Engineer: How does a nanobody grip a surface where acidic side chains sit among exposed hydrophobic ones and a loop's polar backbone? That is the problem at this site on the HTH-type transcriptional regulator KmtR.

The target sequence: MHTSISGFTMPSEEQVAAAAGAFRMLSDPTRIKVLWALAQGESSVACLAELADVTPAVVSQHLAKLRLAGLVKGRREGTFVFYSAVDKDLLPVLGQALFGSAEAGSDTAH

The starting nanobody: EVQLVESGGGVVQPGGSLRLSCAASGFPFDHYPMHWVRQAPGKGPEWVSSIRYNGSKTLYADSVKGRFTISRDNSKNTLYLQMNSLRPEDTALYYCARTPFNRISPSLILRFITYSSQGTLVTVSS

Predicted complex (target, then binder):
Amino acid sequence: MHTSISGFTMPSEEQVAAAAGAFRMLSDPTRIKVLWALAQGESSVACLAELADVTPAVVSQHLAKLRLAGLVKGRREGTFVFYSAVDKDLLPVLGQALFGSAEAGSDTAH
Amino acid sequence: EVQLVESGGGVVQPGGSLRLSCAASGFPFDHYPMHWVRQAPGKGPEWVSSIRYNGSKTLYADSVKGRFTISRDNSKNTLYLQMNSLRPEDTALYYCARTPFNRISPSLILRFITYSSQGTLVTVSS
């Protein structure tokens, strides 16, 4: 446990850049849908395409970006690749943005 | 058009057996995990069993373990549920269903069903 009582400390440049990159991944509605689906369970490109209502090619492009960003991982099984979300701090933030802002927003003055 | 058509329901005495079938069409059946769900009179839906897209893993609700066996034949686009040692509490409308997840917690399966059949009634009584 460490709480700074003596004042503000800015996160490192690396921490800020990583956060900015992660939020950039969340700026696309299809990537939000794909990532949120994978937070629920492991899935394939075909199934994710159905969930996100886009083509498999579009999902594959988004998965490639998400994988490069370290937010999802793939597991090959036979002729299929199955994806899952990496258990990172971003998923709770995404859940809060999708569902928790109604509670926070309703507490604020208009 | 996605279709799931089940059959094999009926009336059976306690201790008896039934085999349910679910014929799938309109989608690549071998890409999807499949599930059996049941709804007893006056109750909400209850997850019964799941099987992976290739049949490599099966899961069962505690209430049916050891008595029910889920299987699939991907060459025939058909899902099966073999129900043995049936009890009156197994009386329900049984559906087959599809989700878009290779792995998902059983507690979430009902939430994410994309298609289901209309159901076949299984009645277990003397």

Analyst: Every structure and binding outcome here is a computer prediction, not a measurement. Numbering runs sequentially along each chain and follows no antibody scheme.

Engineer: What do P33N, F101W and N102H do in the nanobody?

Analyst: Computed binding goes up, making this the best design so far. W101 lies against target Q40, G41 and L51, as phenylalanine does, but its ring NH also hydrogen-bonds to the target's A37 backbone. H102 keeps asparagine's bonds to target E42 and adds one to E77. These gains may outweigh binder R103's lost salt bridge to target E42. Position 33 makes no lasting contact either way.

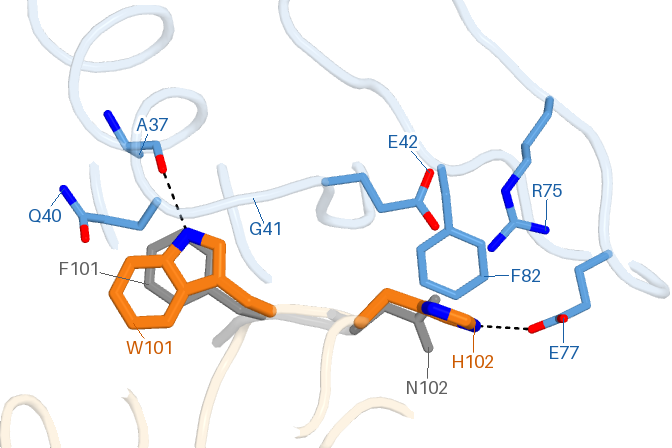
F101W and N102H near target A37, E42 and E77, with old side chains gray, new ones orange and target residues blue. The close-ups each come from a single predicted structure, whose polar contacts are dashed; the text counts only contacts that most of the models share.

Engineer: Building on that, what about R52S, N54D and W101F?

Analyst: Computed binding hardly moves, so none is kept. F101 loses the bond to target A37 but preserves the packing, and D54 brings a negative charge near target E77. Position 52 has no stable contact before or after. The contacts don't explain why those apparent costs are tolerated.

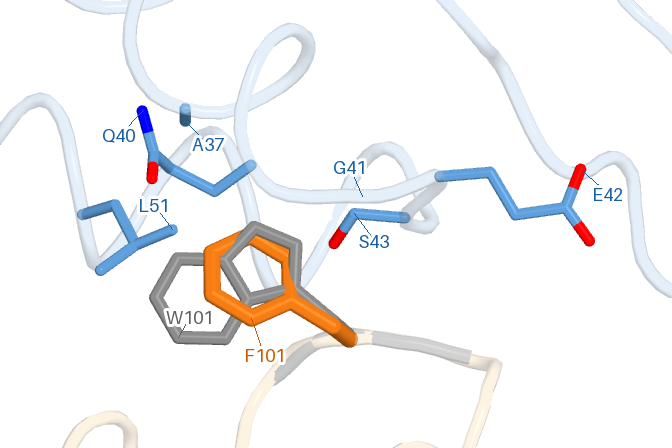
W101F beside target A37, Q40, G41 and L51.

Engineer: And Y32N with S107T?

Analyst: The pair is expected to help, and both carry forward. Y32 rests on target C47 and hydrogen-bonds to E50, whereas N32 only grazes C47. However, binder P28 now meets target A46 and E50, so the smaller residue may let its loop settle closer. Position 107 stays out of regular contact.

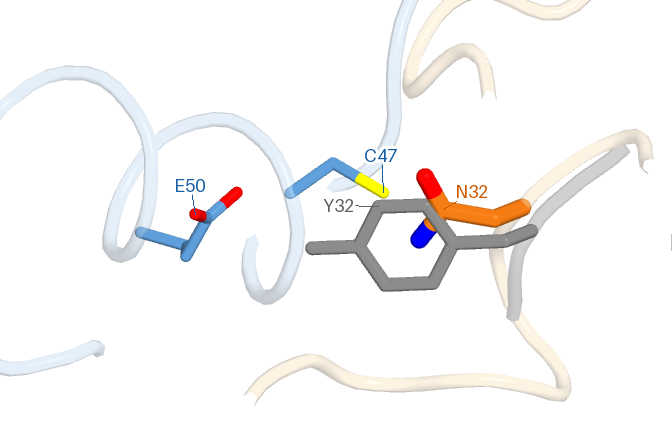
Y32N near target C47 and E50.

Engineer: What does I109V do alone?

Analyst: It raises computed binding and joins the best design so far. Neither side chain steadily touches KmtR, and binder W101 loses its contact with target L51, so the contacts leave this gain unexplained.

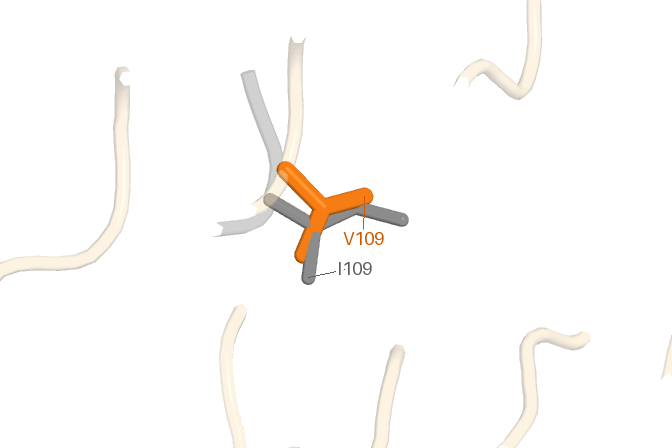
I109V, with no target residue close enough to draw.

Engineer: How about P28W, H31L and Y53H?

Analyst: Computed binding drops sharply, and the design has no reliable placement on KmtR. Beforehand, P28 fits against target A46, C47 and E50, while H31 and Y53 hydrogen-bond to target S44 and E77, respectively, and both touch its F80. Tryptophan may crowd the helix, and leucine's side chain cannot hydrogen-bond, but the effects can't be separated.

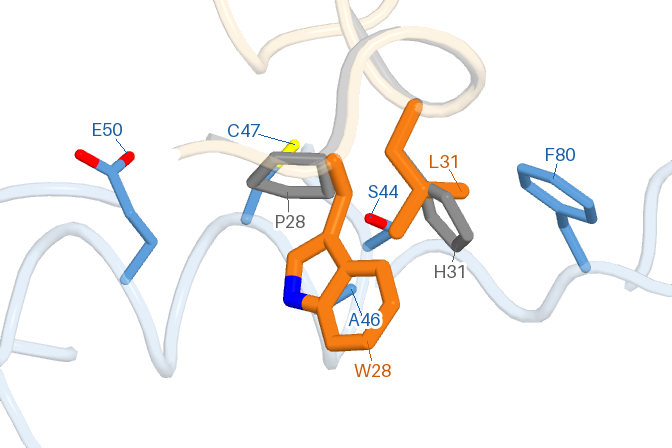
P28W and H31L, laid onto the earlier design's pose, near target S44, A46, E50 and F80.

Engineer: What about L108P by itself?

Analyst: That is expected to hurt badly. Leucine's contact with target Q40 disappears, as does binder R103's hydrogen bond to that residue's backbone, although binder W101 regains target L51. Proline restricts the backbone and lacks an amide hydrogen, so it may distort the binding loop.

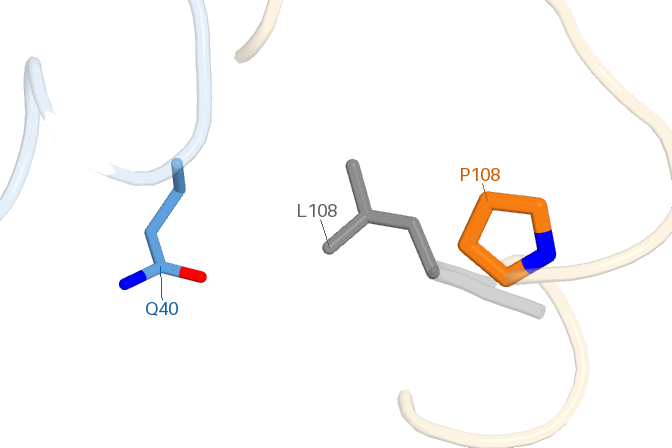
L108P near target Q40.

Engineer: Suppose the substitutions are F27V, Y53K and L108F.

Analyst: Computed binding falls steeply, with no trustworthy bound structure. In the best design so far, F27 touches target E50, L108 touches target Q40, and Y53 lies against target F80 and F82. Lysine might suit nearby target E77 in charge, but it has no ring for that aromatic patch. Any of the three could be responsible.

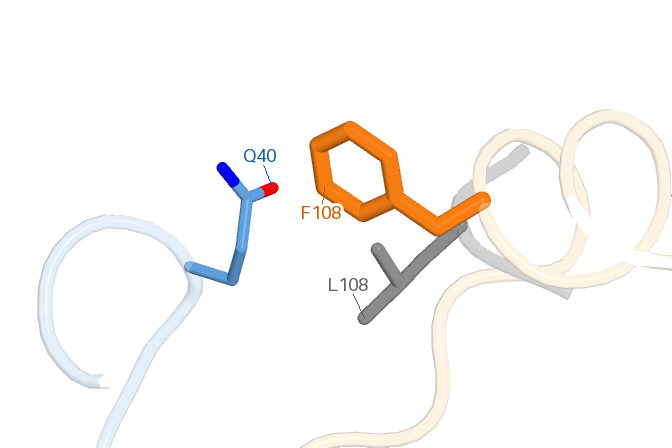
L108F, laid onto the earlier design's pose, beside target Q40.

Engineer: What happens with Y53D, H102Q and R103K?

Analyst: They are expected to hurt a great deal. D53 gives up tyrosine's aromatic packing and only brushes target F82. Q102 holds the backbone bond to target E42, but both positions lose their hydrogen bonds to target E77. K103 lacks arginine's bond to target Q40. A new salt bridge from binder R52 to target E77 apparently cannot compensate.

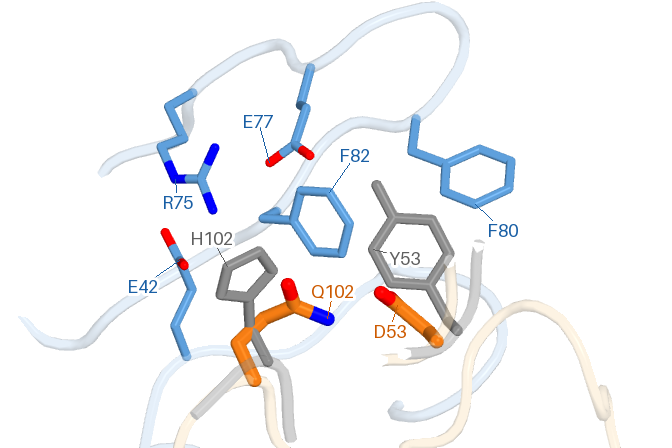
H102Q and Y53D near target E42, E77, F80 and F82.

Engineer: And restoring starting residues with N33P, W101F and H102N?

Analyst: Computed binding goes far down, and the binding position becomes uncertain. The design removes the side chains that bond to target A37 and E77. That agrees with the earlier gain from the opposite substitutions, though again none is isolated.

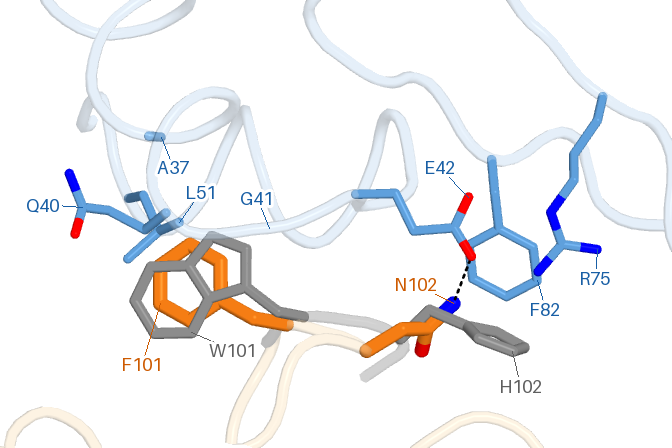
W101F and H102N near target A37, Q40, E42 and F82.

Engineer: What about H31I, W101T and H102W?

Analyst: The result is a large loss in computed binding, with no dependable pose. Isoleucine cannot reproduce H31's bond to target S44, and threonine offers much less surface than W101 to target Q40 and G41. Tryptophan may be too bulky where H102 fits among target E42, E77 and F82.

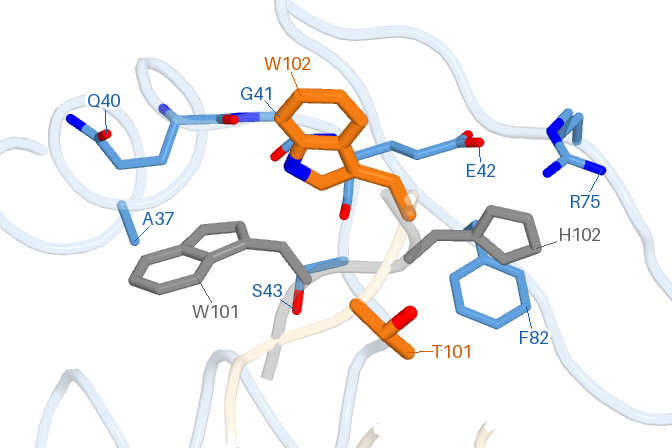
H102W and W101T, laid onto the earlier design's pose, near target Q40, G41, E42 and F82.

Engineer: How do P28Y, Y53I and R111Q fare?

Analyst: Computed binding goes down. Y28 gains a backbone hydrogen bond to target E50 but loses proline's contact with target C47. Q111 drops a faint contact with target Q40. I53 still covers target F80 and F82, yet neither it nor binder H102 now bonds to target E77, suggesting that hydrophobic packing alone is insufficient there.

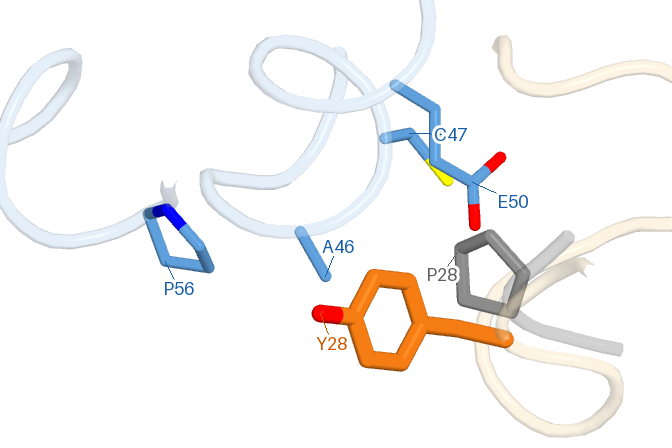
P28Y near target A46, C47 and E50.

Engineer: And N54D, P106S and R111N?

Analyst: Together they are expected to help, and this becomes the best design so far. None of the new residues steadily touches KmtR, and of the old ones only R111 grazes it, at Q40. Elsewhere, binder R52 gains a salt bridge to target E77, so the benefit may be indirect.

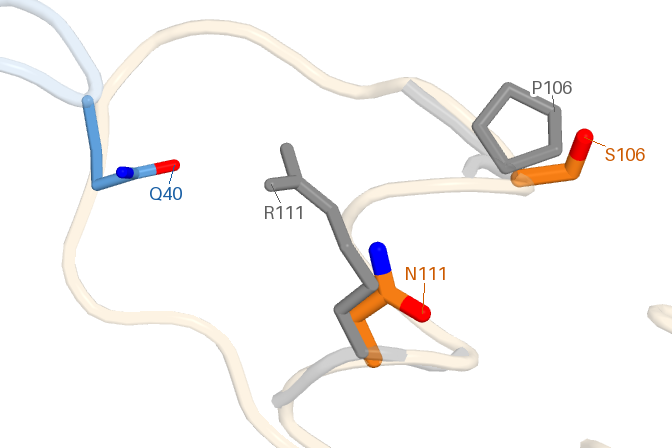
R111N and P106S, shown with target Q40.

Engineer: From there, what do P28L, Y53V and P100L do?

Analyst: Computed binding plunges, leaving no convincing placement. Both prolines otherwise rest on target C47, with P100 also touching target L51 and bonding through its backbone to S43. Leucines may fit that helix less neatly or loosen the loops, while valine cannot supply Y53's bond to target E77.

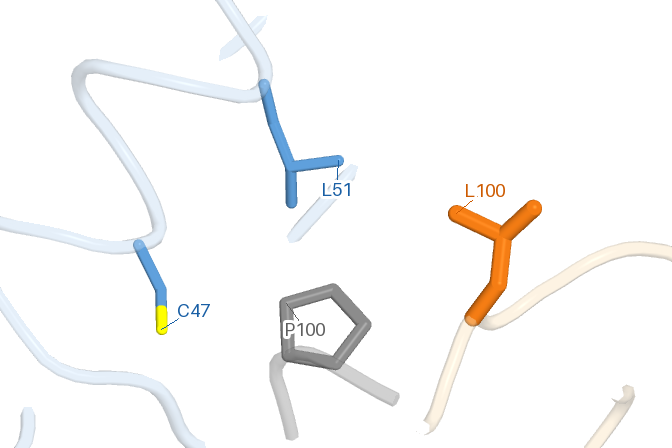
P100L, laid onto the earlier design's pose, near target C47 and L51.

Engineer: What about R52A, P100I and H102D?

Analyst: These are expected to hurt severely, and no reliable pose emerges. Alanine removes the charge paired with target E77, and isoleucine replaces a compact ring against target C47 and L51. Where H102 bonds to target R75 and E77, aspartate could be repelled by the target's E42 and E77.

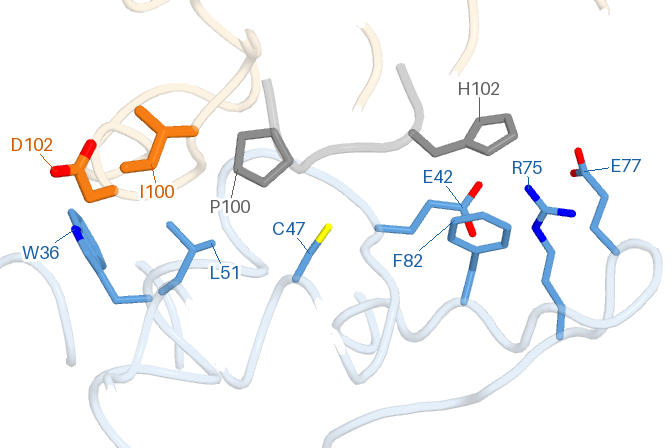
H102D and P100I, laid onto the earlier design's pose, near target E42, C47, L51 and E77.

Engineer: And P28T with W101F?

Analyst: Computed binding declines. T28 hydrogen-bonds to target E50 but leaves C47, while E50 loses its contact with binder F27 and its salt bridge with binder R98. F101 again lacks the bond to target A37. Since an earlier design tolerates W101F, the disruption around E50 may matter more.

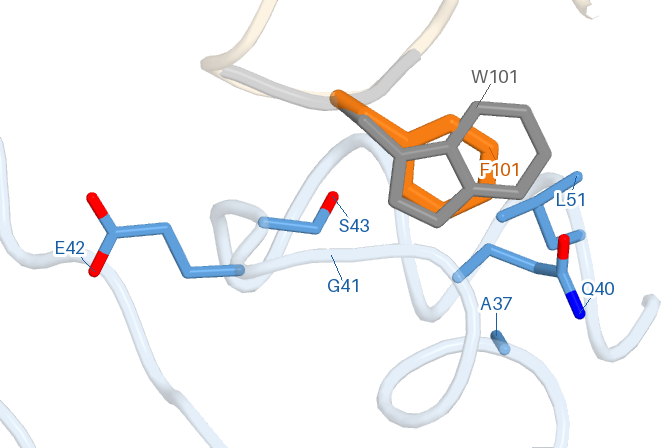
W101F beside target A37, Q40, G41 and L51.

Engineer: What do Y53F and L108Q do?

Analyst: The pair is expected to hurt. F53 keeps the packing against target F80 and F82 but has no hydroxyl for E77. Q108 bonds to the backbone of target Q40, a residue leucine now only skims, while binder R103 loses its own bond there. Either change could account for the loss.

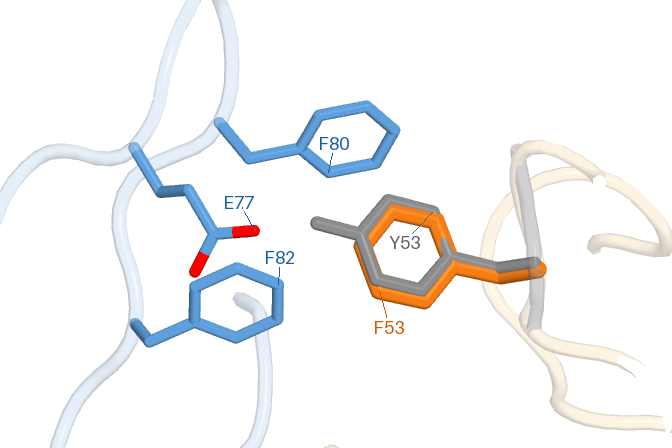
Y53F near target E77, F80 and F82.

Engineer: Which design comes out best overall?

Analyst: The one carrying Y32N, P33N, N54D, F101W, N102H, P106S, S107T, I109V and R111N. Its computed binding is far above the starting design's, and its interface is predicted with confidence.

Its sequence: EVQLVESGGGVVQPGGSLRLSCAASGFPFDHNNMHWVRQAPGKGPEWVSSIRYDGSKTLYADSVKGRFTISRDNSKNTLYLQMNSLRPEDTALYYCARTPWHRISSTLVLNFITYSSQGTLVTVSS

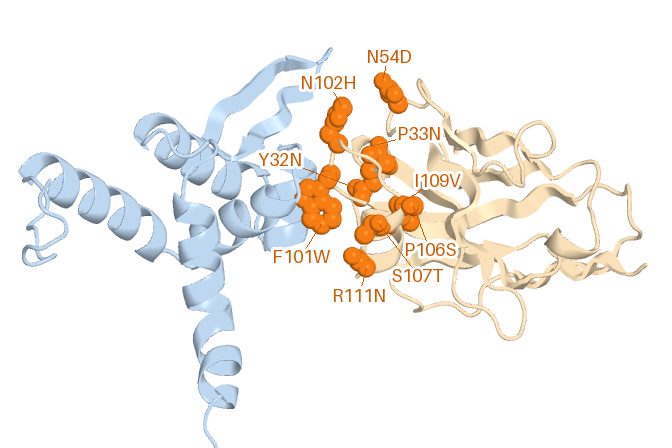
The whole final complex, with the target pale blue, the binder pale orange and side chains that differ from the start as orange spheres.

Engineer: So what does this target want from a binder?

Analyst: The predictions favor rings that both pack and hydrogen-bond. Binder Y53 and H102 cover target F82 while bonding to E77, and binder H31 links target F80 and S44. Binder W101 covers target Q40, G41 and L51 and bonds to the A37 backbone, although phenylalanine is tolerated in one combination.

Against the target helix around C47, they favor compact prolines at binder positions 28 and 100. Binder R52 and R98 supply positive charge for target E77 and E50, respectively, while binder R103 bonds to the target's Q40 backbone. Positions outside the interface count too, as valine at 109 shows.

The clearest thing to avoid is proline at binder position 108. Designs that replace Y53, H102 or either contacting proline also lose computed binding, though those substitutions always come with others, so their individual costs remain uncertain.